The target is Stefin-2-like from Xenopus laevis: MESSLLLGGFSEVQPAANEAEVLEICDKIRPEVEAKIGENFAEFQAIEYRMQVVAGMIYLIKVYTGNGEYLHIEVLSNLEGGGLELLKYERGKSRDDLLRP

The starting binder is an antibody Fv: VH: EVQLQESGPSLVKPSQTLSLTCSVTGDSVTNHYWSWIRKFPGNKLEYMGYISNRGDTYYHPSLKSRISITRDTSKNQYYLQLNSVTTEDTATYYCASASKHVWGAGTTVTVSS VL: DIVLTQSPATLSVTPGDSVSLSCRASQSISLLLHWYQQKSHESPRLLIKYADQLMSGIPSRFSGSGSGTDFTLSINSVETEDFGMYFCQQKFQLPSTFGGGTKLEIK

Predicted starting complex, target first:
């Protein structure tokens, strides 16, 4: 996919409902996101994602947090045991804001 | 390490309800998405559906009218119910964790008079 | 539903041979294809996820390639423990679907 190479090798956007692994990653990383932001969200629902192959997988996920508000989070999932690391986050996003590396 | 084991009857009569249990060890049933998959005679695999770590479900559209996936967090188990079975539901049934890529050993269910 | 067509249906080889198994999707599924191995009387084991990501503990003689509609599982120098069924699965669209399988058997 030529567009993913221009964007640092990330895939096209995919709906999150199709990938239980991504839904589960989102649920597992939630406490770290809430701790770093300093808020507990009423909702935390993965909406769509992009992925990049590295030594493991990087997921860029759009998360609905309720009240029309969205986050973009970047999560590293390593191959050996499924450890997760929150790499970065952006808050204040809308439904239509593009997932950008 | 997560381990899964299916249990239930090996023989069910047509028009009855097939009920299977998946017993989970090594992790909590509330920590993962849990699936049911079946393999028909002739090696065709069909993804039946899942129950999420929050208890939400997805069902294959062809099964939606007769399938139910539930869980019991106190027993660390999740369940498959398939109503109104026919001989076409004869298969080996597997429970599986989506993110851990671990499958149970499978249990063969025959639907026959 | 997305149809996955695996070929050949049966592949008869001698240990030491190198082989390729094909999975073709009825529409583009990007990289969202997984490969499973199932030996007789065993549960399926995930070999490769996302077309080419080898799972931990799987021998390096296994590899995957492809994107879009055409995917390949390669085994370099087949060993006796490799005989069995191989299935591909797509995770691009619900419901998730599987290929019909390729049987790898001893010649």
């Amino acid at each position: 996919m030529e567009s993913s190479l221009l964007l640092g090798g990330f895939s096209e956007v995919q709906p999150a409902a199709n990938e239980a692994e991504v839904l589960e990653i989102c649920d597992k990383i939630r406490p770290e996101v809430e701790a770093k932001i300093g808020e507990n969200f009423a909702e935390f629902q993965a909406i769509e994602y992009r992925m990049q192959v590295v030594a493991g997988m990087i997921y860029l996920i759009k998360v609905y947090t309720g009240n029309g508000e969205y986050l973009h989070i970047e999560v590293l999932s390593n191959l050996e045991g499924g450890g997760l690391e929150l790499l970065k986050y952006e808050r204040g996003k809308s439904r239509d804001d593009l997932l950008r590396p | 390490e997560v381990q899964l084991q299916e249990s239930g009857p090996s023989l069910v009569k047509p028009s009855q309800t097939l009920s299977l249990t998946c017993s989970v060890t090594g992790d909590s049933v509330t920590n993962h998405y849990w699936s049911w998959i079946r393999k028909f005679p002739g090696n065709k695999l069909e993804y039946m559906g899942y129950i999420s770590n929050r208890g939400d479900t997805y069902y294959h559209p062809s099964l939606k009218s007769r399938i139910s996936i539930t869980r019991d967090t106190s027993k660390n188990q999740y369940y498959l119910q398939l109503n109104s079975v026919t001989t076409e539901d004869t298969a080996t049934y597997y429970c599986a964790s989506a993110s851990k890529h671990v499958w149970g050993a499978g249990t063969t269910v025959t639907v026959s008079s | 539903d997305i149809v996955l067509t695996q070929s050949p249906a049966t592949l008869s080889v001698t240990p030491g041979d190198s082989v390729s198994l094909s999975c073709r999707a009825s529409q583009s599924i990007s990289l969202l294809l997984h490969w499973y191995q199932q030996k007789s009387h065993e549960s399926p084991r995930l070999l490769i996820k996302y077309a080419d990501q080898l799972m931990s503990g799987i021998p390096s003689r296994f590899s995957g390639s492809g994107s879009g509609t055409d995917f390949t599982l390669s085994i370099n120098s087949v060993e006796t423990e490799d005989f069995g069924m191989y299935f591909c699965q797509q995770k691009f669209q619900l419901p998730s679907t599987f290929g019909g399988g390729t049987k790898l058997e001893i010649k």

The site combines a helical stretch rich in acidic residues (E19, E21, E24, D27), a largely nonpolar strand surface (Y49, M51, V53, M57, Y59), and nearby loop residues such as S11, E12 and Q14. Binder residues carry H: for the heavy chain or L: for the light, target residues have no prefix, and numbering is sequential along each chain. Every structure and binding effect here is computed, not measured.

## H:H32 and H:R54

H:H32 hydrogen-bonds to E24, while H:R54 forms a salt bridge with D27 and a hydrogen bond with Q45. What follows from H:H32→D with H:R54→Y?

Predicted affinity decreases sharply, and no reliable complex emerges. Adding a negative charge and removing a positive one probably both clash with this acidic helix, though their effects cannot be separated.

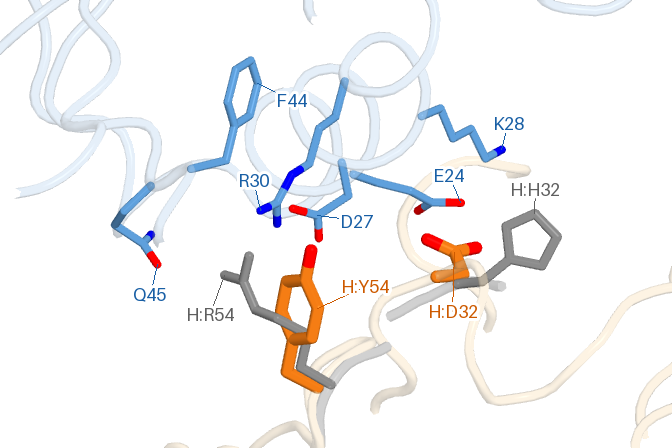
H:H32→D and H:R54→Y overlaid on the earlier pose near E24, D27 and Q45, with old side chains gray, new ones orange and target residues blue. These views use one predicted model apiece and draw its polar contacts as dashes; only those that persist from model to model count as bonds in the text.

## L:Y50 and L:F92

L:Y50 lies against M51 and M57 and hydrogen-bonds to Y59; L:F92 rests on Q14. How does a candidate with L:Y50→P and L:F92→L fare?

The pair is computed to be unfavorable, and the binding geometry becomes uncertain. Two aromatic surfaces are gone, and proline may also distort its loop.

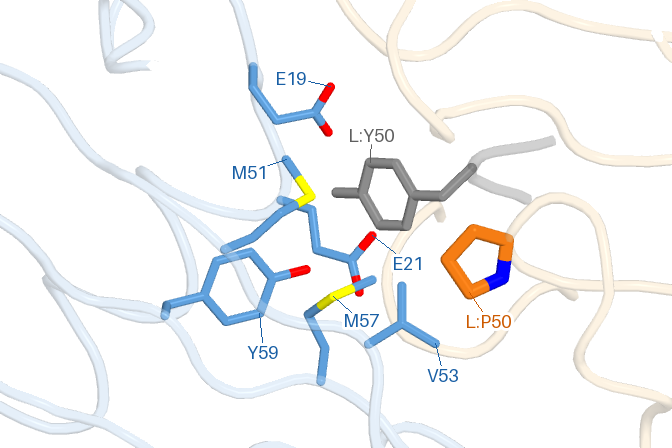
L:Y50→P beside M51, M57 and Y59.

## H:Y33 and L:Y50

H:Y33 covers A20, L23 and E24, and L:Y50 meets M51, M57 and Y59. What happens with H:Y33→P and L:Y50→M?

The predicted effect is strongly negative, with no dependable placement on the target. Removing a ring from both the helix and strand contacts plausibly weakens two anchors at once.

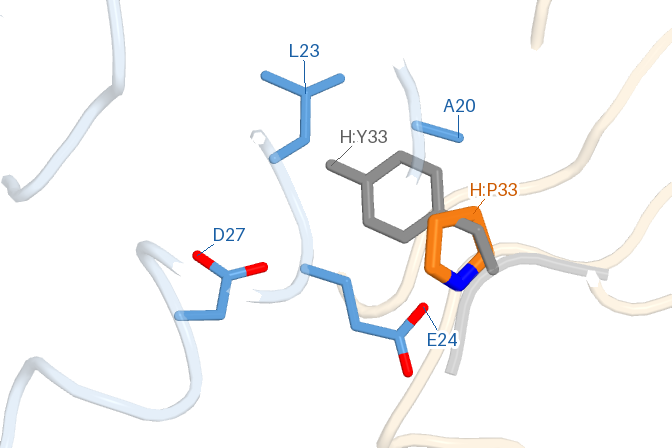
H:Y33→P overlaid on the earlier pose near A20, L23 and E24.

## H:Y50 and L:S30

H:Y50 only grazes A17 and L23, as L:S30 does Q14. What do H:Y50→W and L:S30→D bring?

Predicted binding is improved, and this candidate becomes the running best. H:W50 settles against A20 and L23, while L:D30 contacts S11 and E12 and hydrogen-bonds to the E12 backbone. Elsewhere, H:Y33 replaces H:N53 in hydrogen-bonding to D27, and L:L31 reaches M51. The larger ring and the backbone bond may both contribute.

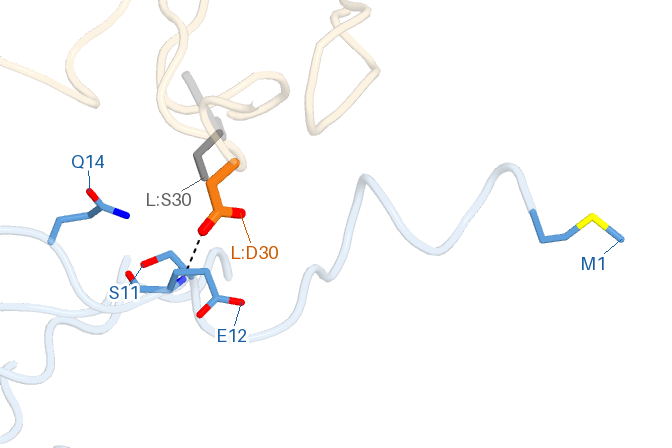
L:S30→D near S11, E12 and Q14.

## L:L94

L:L94 leans on N18. Does shortening it with L:L94→V matter?

The substitution is predicted to be deleterious. Valine still touches N18, and L:S56 even gains a backbone hydrogen bond to E80, so the contacts leave this result unexplained.

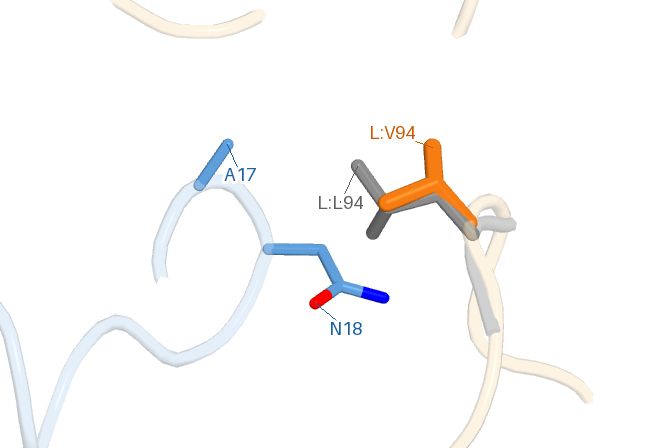
L:L94→V next to A17 and N18.

## L:L31 and L:Q93

L:L31 sits against M51, and L:Q93 hardly reaches N18. What is the effect of L:L31→W with L:Q93→N?

Predicted binding is greatly reduced, and the complex cannot be modelled with confidence. Tryptophan may be too bulky beside M51, although the second substitution could share the blame.

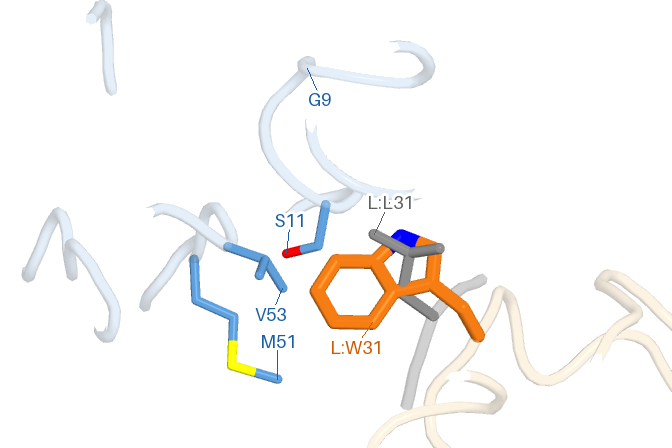
L:L31→W near S11, M51 and V53.

## H:Y33 and L:S56

H:Y33 now hydrogen-bonds to D27 and, through its backbone, to E24, besides covering the helix. L:S56 brushes E80. Where do H:Y33→F and L:S56→D lead?

They are computed to be highly unfavorable, leaving the binder's position in doubt. Phenylalanine lacks the hydroxyl to bond with D27, and aspartate brings a like charge toward E80. Either could be responsible.

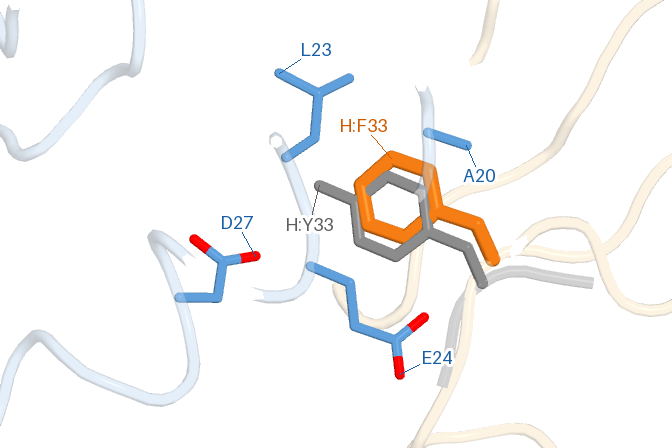
H:Y33→F beside A20, L23, E24 and D27.

## L:L31

Leucine at L:31 makes a nonpolar contact with M51. What does L:L31→E do on its own?

Predicted affinity decreases steeply. Glutamate keeps no stable contact with the target, and H:R54 ends up near the like charge of R30. A carboxylate is presumably a poor partner for methionine, since it would shed water without gaining a bond.

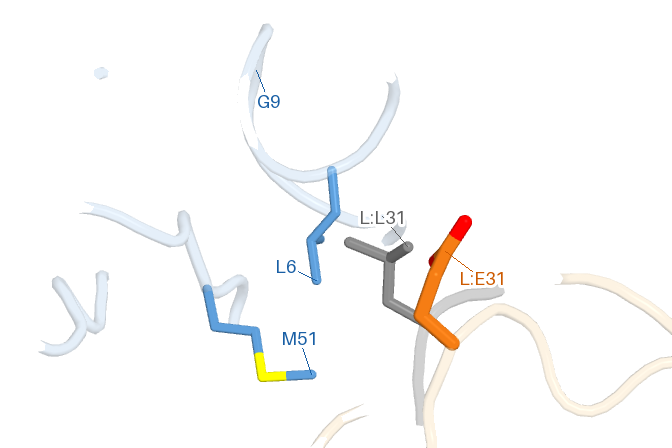
L:L31→E near L6, G9 and M51.

## H:K100

H:K100, initially near K28, has no persistent partner in the running best. Does H:K100→R, which keeps the charge, change anything?

The predicted effect is positive, and the candidate takes over as the running best. H:R100 forms a salt bridge with E21, although H:S99 loses its hydrogen bond to E24. Arginine's broad guanidinium group probably engages the carboxylate more readily than lysine's amine does.

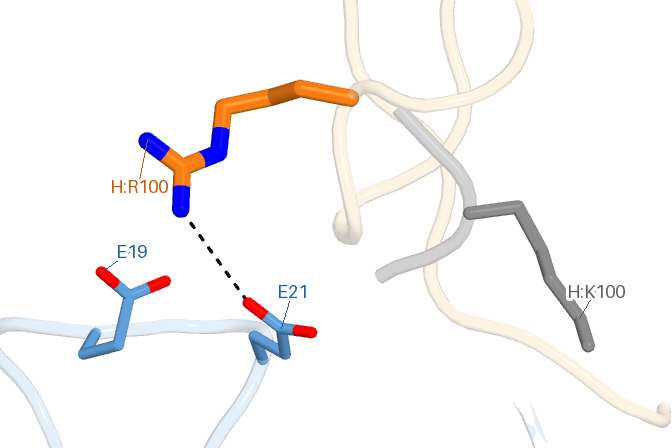
H:K100→R near E19 and E21, with the earlier binder overlaid on the candidate's pose.

## L:L32 and L:D52

L:L32 contacts Q14, and L:D52 lies at the edge of V53. How does the target receive L:L32→F and L:D52→L?

Together they are predicted to be beneficial, and both enter the running best. L:F32 spans S11, Q14 and Y49, and L:L52 nestles against V53. Broader nonpolar coverage seems to outweigh a lost hydrogen bond between L:Y50 and Y59, though neither substitution is tested alone.

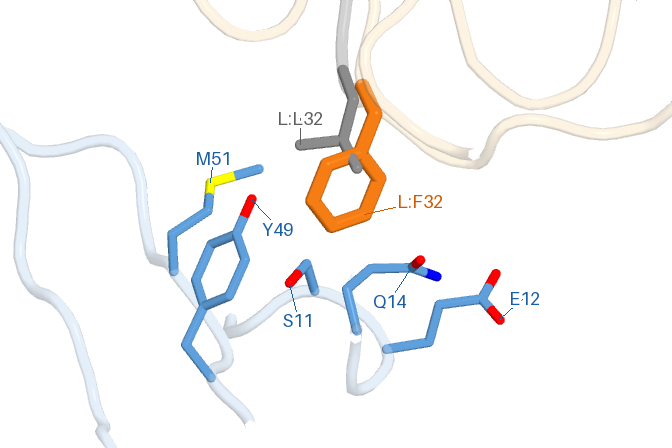
L:L32→F among S11, Q14 and Y49.

## L:Y50

The ring of L:Y50 lies across M51, M57 and Y59. What comes of L:Y50→S, which keeps a hydroxyl but no ring?

Predicted binding is reduced. Serine reaches only M51, and H:R100 loses the salt bridges it has by now with both E19 and E21. The ring may cover the strands and also hold the neighboring contacts in register.

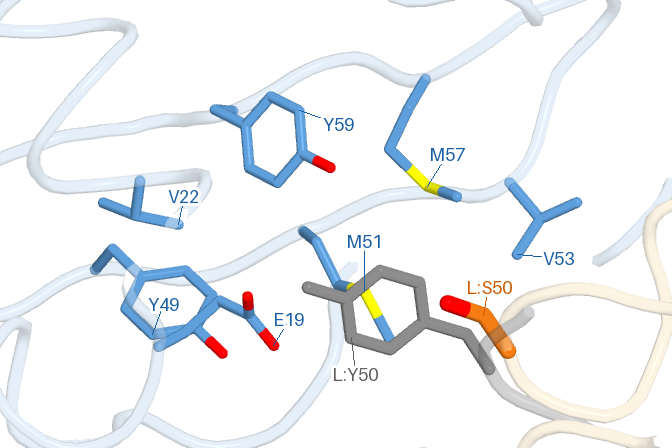
L:Y50→S facing M51, M57 and Y59.

## L:D30 and L:L94

L:D30 bonds to the E12 backbone despite the like charge of that side chain, and L:L94 touches N18. What about the reversion L:D30→S, joined by L:L94→T?

This candidate is computed to be unfavorable. Serine stays against E12 without the hydrogen bond, threonine still meets N18, and L:L52 and L:Q53 lose a contact with V53 and a bond to G56, respectively. The backbone bond may be worth some repulsion, but the earlier valine result suggests that shortening L:94 could suffice to explain the loss.

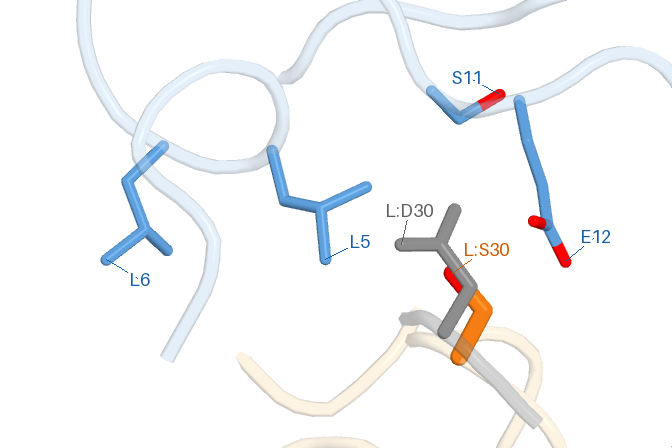
L:D30→S beside S11 and E12.

## L:L31 again

L:L31 still rests on M51. How does the nonpolar ring of L:L31→F compare?

Predicted affinity decreases. Phenylalanine keeps M51 and adds S11, but both H:R100 salt bridges disappear, as does the contact of H:A98 with A20. The extra bulk may shift the binder, so a local gain costs contacts on the other chain.

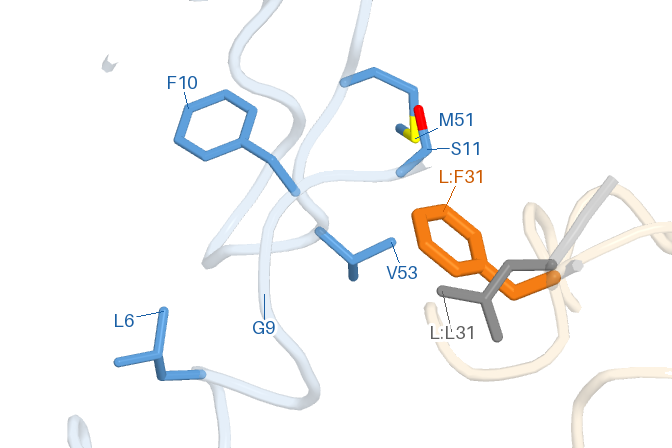
L:L31→F near S11, M51 and V53.

## H:S99 and L:F32

H:S99 skims E21, while L:F32 covers S11, Q14 and Y49. What results from H:S99→A with L:F32→Y?

The pair is predicted to be roughly neutral, and the running best stays. Alanine rests on E21, and tyrosine keeps the ring's contacts while hydrogen-bonding to S11 and the E12 backbone. Those bonds may merely replace bonds to water, or the two substitutions may offset each other.

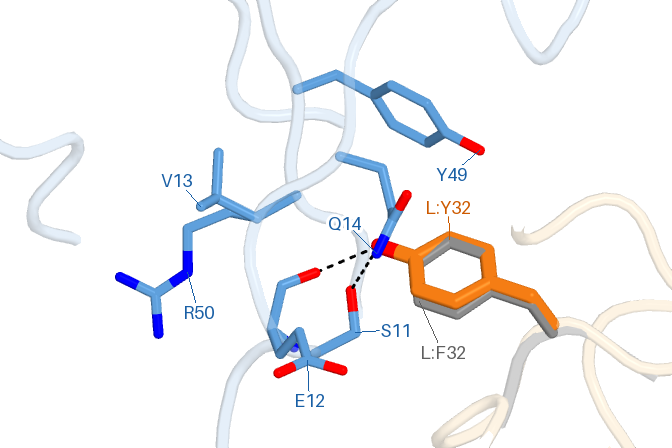
L:F32→Y among S11, E12, Q14 and Y49.

## L:Y50 again

In the running best, L:Y50 contacts M51, M57 and Y59 without a hydrogen bond to the target. What does removing its hydroxyl with L:Y50→F do?

The predicted effect is negative. Phenylalanine touches the same residues, yet H:R100 loses its salt bridge to E19 and L:S56 leaves L79. The hydroxyl may help position the interface, but the contacts do not show how.

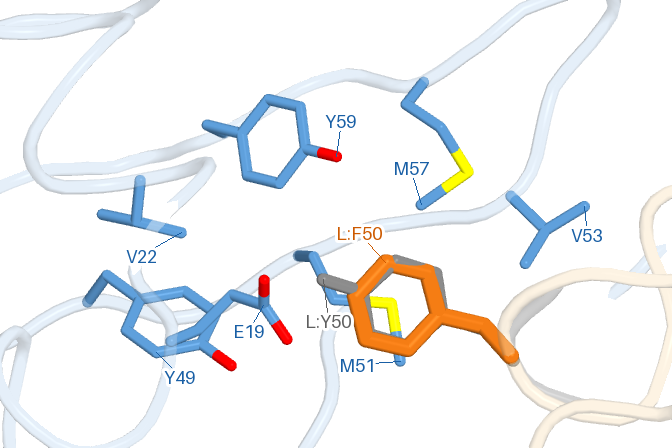
L:Y50→F facing M51, M57 and Y59.

## What the target asks of a binder

The best design overall carries H:Y50→W, H:K100→R, L:S30→D, L:L32→F and L:D52→L. Its interface is modelled with confidence, and its predicted binding is greatly improved over the start.

Its sequence is: VH: EVQLQESGPSLVKPSQTLSLTCSVTGDSVTNHYWSWIRKFPGNKLEYMGWISNRGDTYYHPSLKSRISITRDTSKNQYYLQLNSVTTEDTATYYCASASRHVWGAGTTVTVSS VL: DIVLTQSPATLSVTPGDSVSLSCRASQSIDLFLHWYQQKSHESPRLLIKYALQLMSGIPSRFSGSGSGTDFTLSINSVETEDFGMYFCQQKFQLPSTFGGGTKLEIK

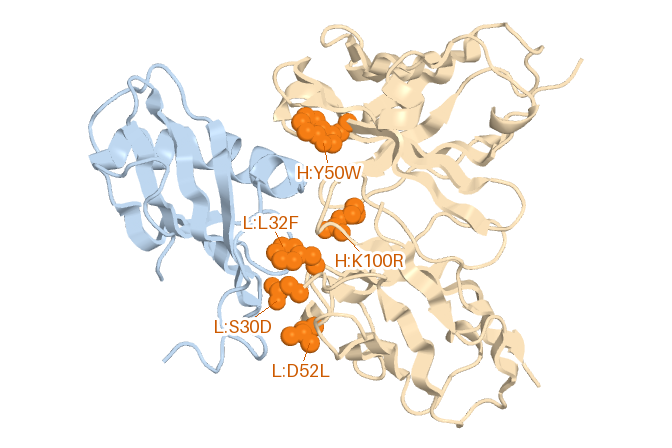
The whole final complex, with the target pale blue, the binder pale orange and the side chains that differ from the start as orange spheres.

Along the acidic stretch, the predictions favor positive charges and hydrogen-bond donors: H:R100, L:K49 and L:K91 around E19 and E21, H:H32 at E24, and H:R54 at D27. Aromatic rings at H:Y33 and H:W50 cover A20 and L23. Of these choices, only arginine at H:100 is tested in isolation.

On the strands, they favor tyrosine at L:50 over serine or phenylalanine, and leucine at L:31 over glutamate or phenylalanine. Leucine is also preferred to valine at L:94, against N18. With evidence only from paired substitutions, they support an aromatic ring at L:32, leucine at L:52 against V53, and aspartate at L:30 by the E12 backbone.

The predictions argue against negative charge facing M51 and, less certainly, E24 or E80. They also argue against extra bulk at L:31 and against trimming the interface tyrosines, especially where a local change disturbs the salt bridges of H:R100.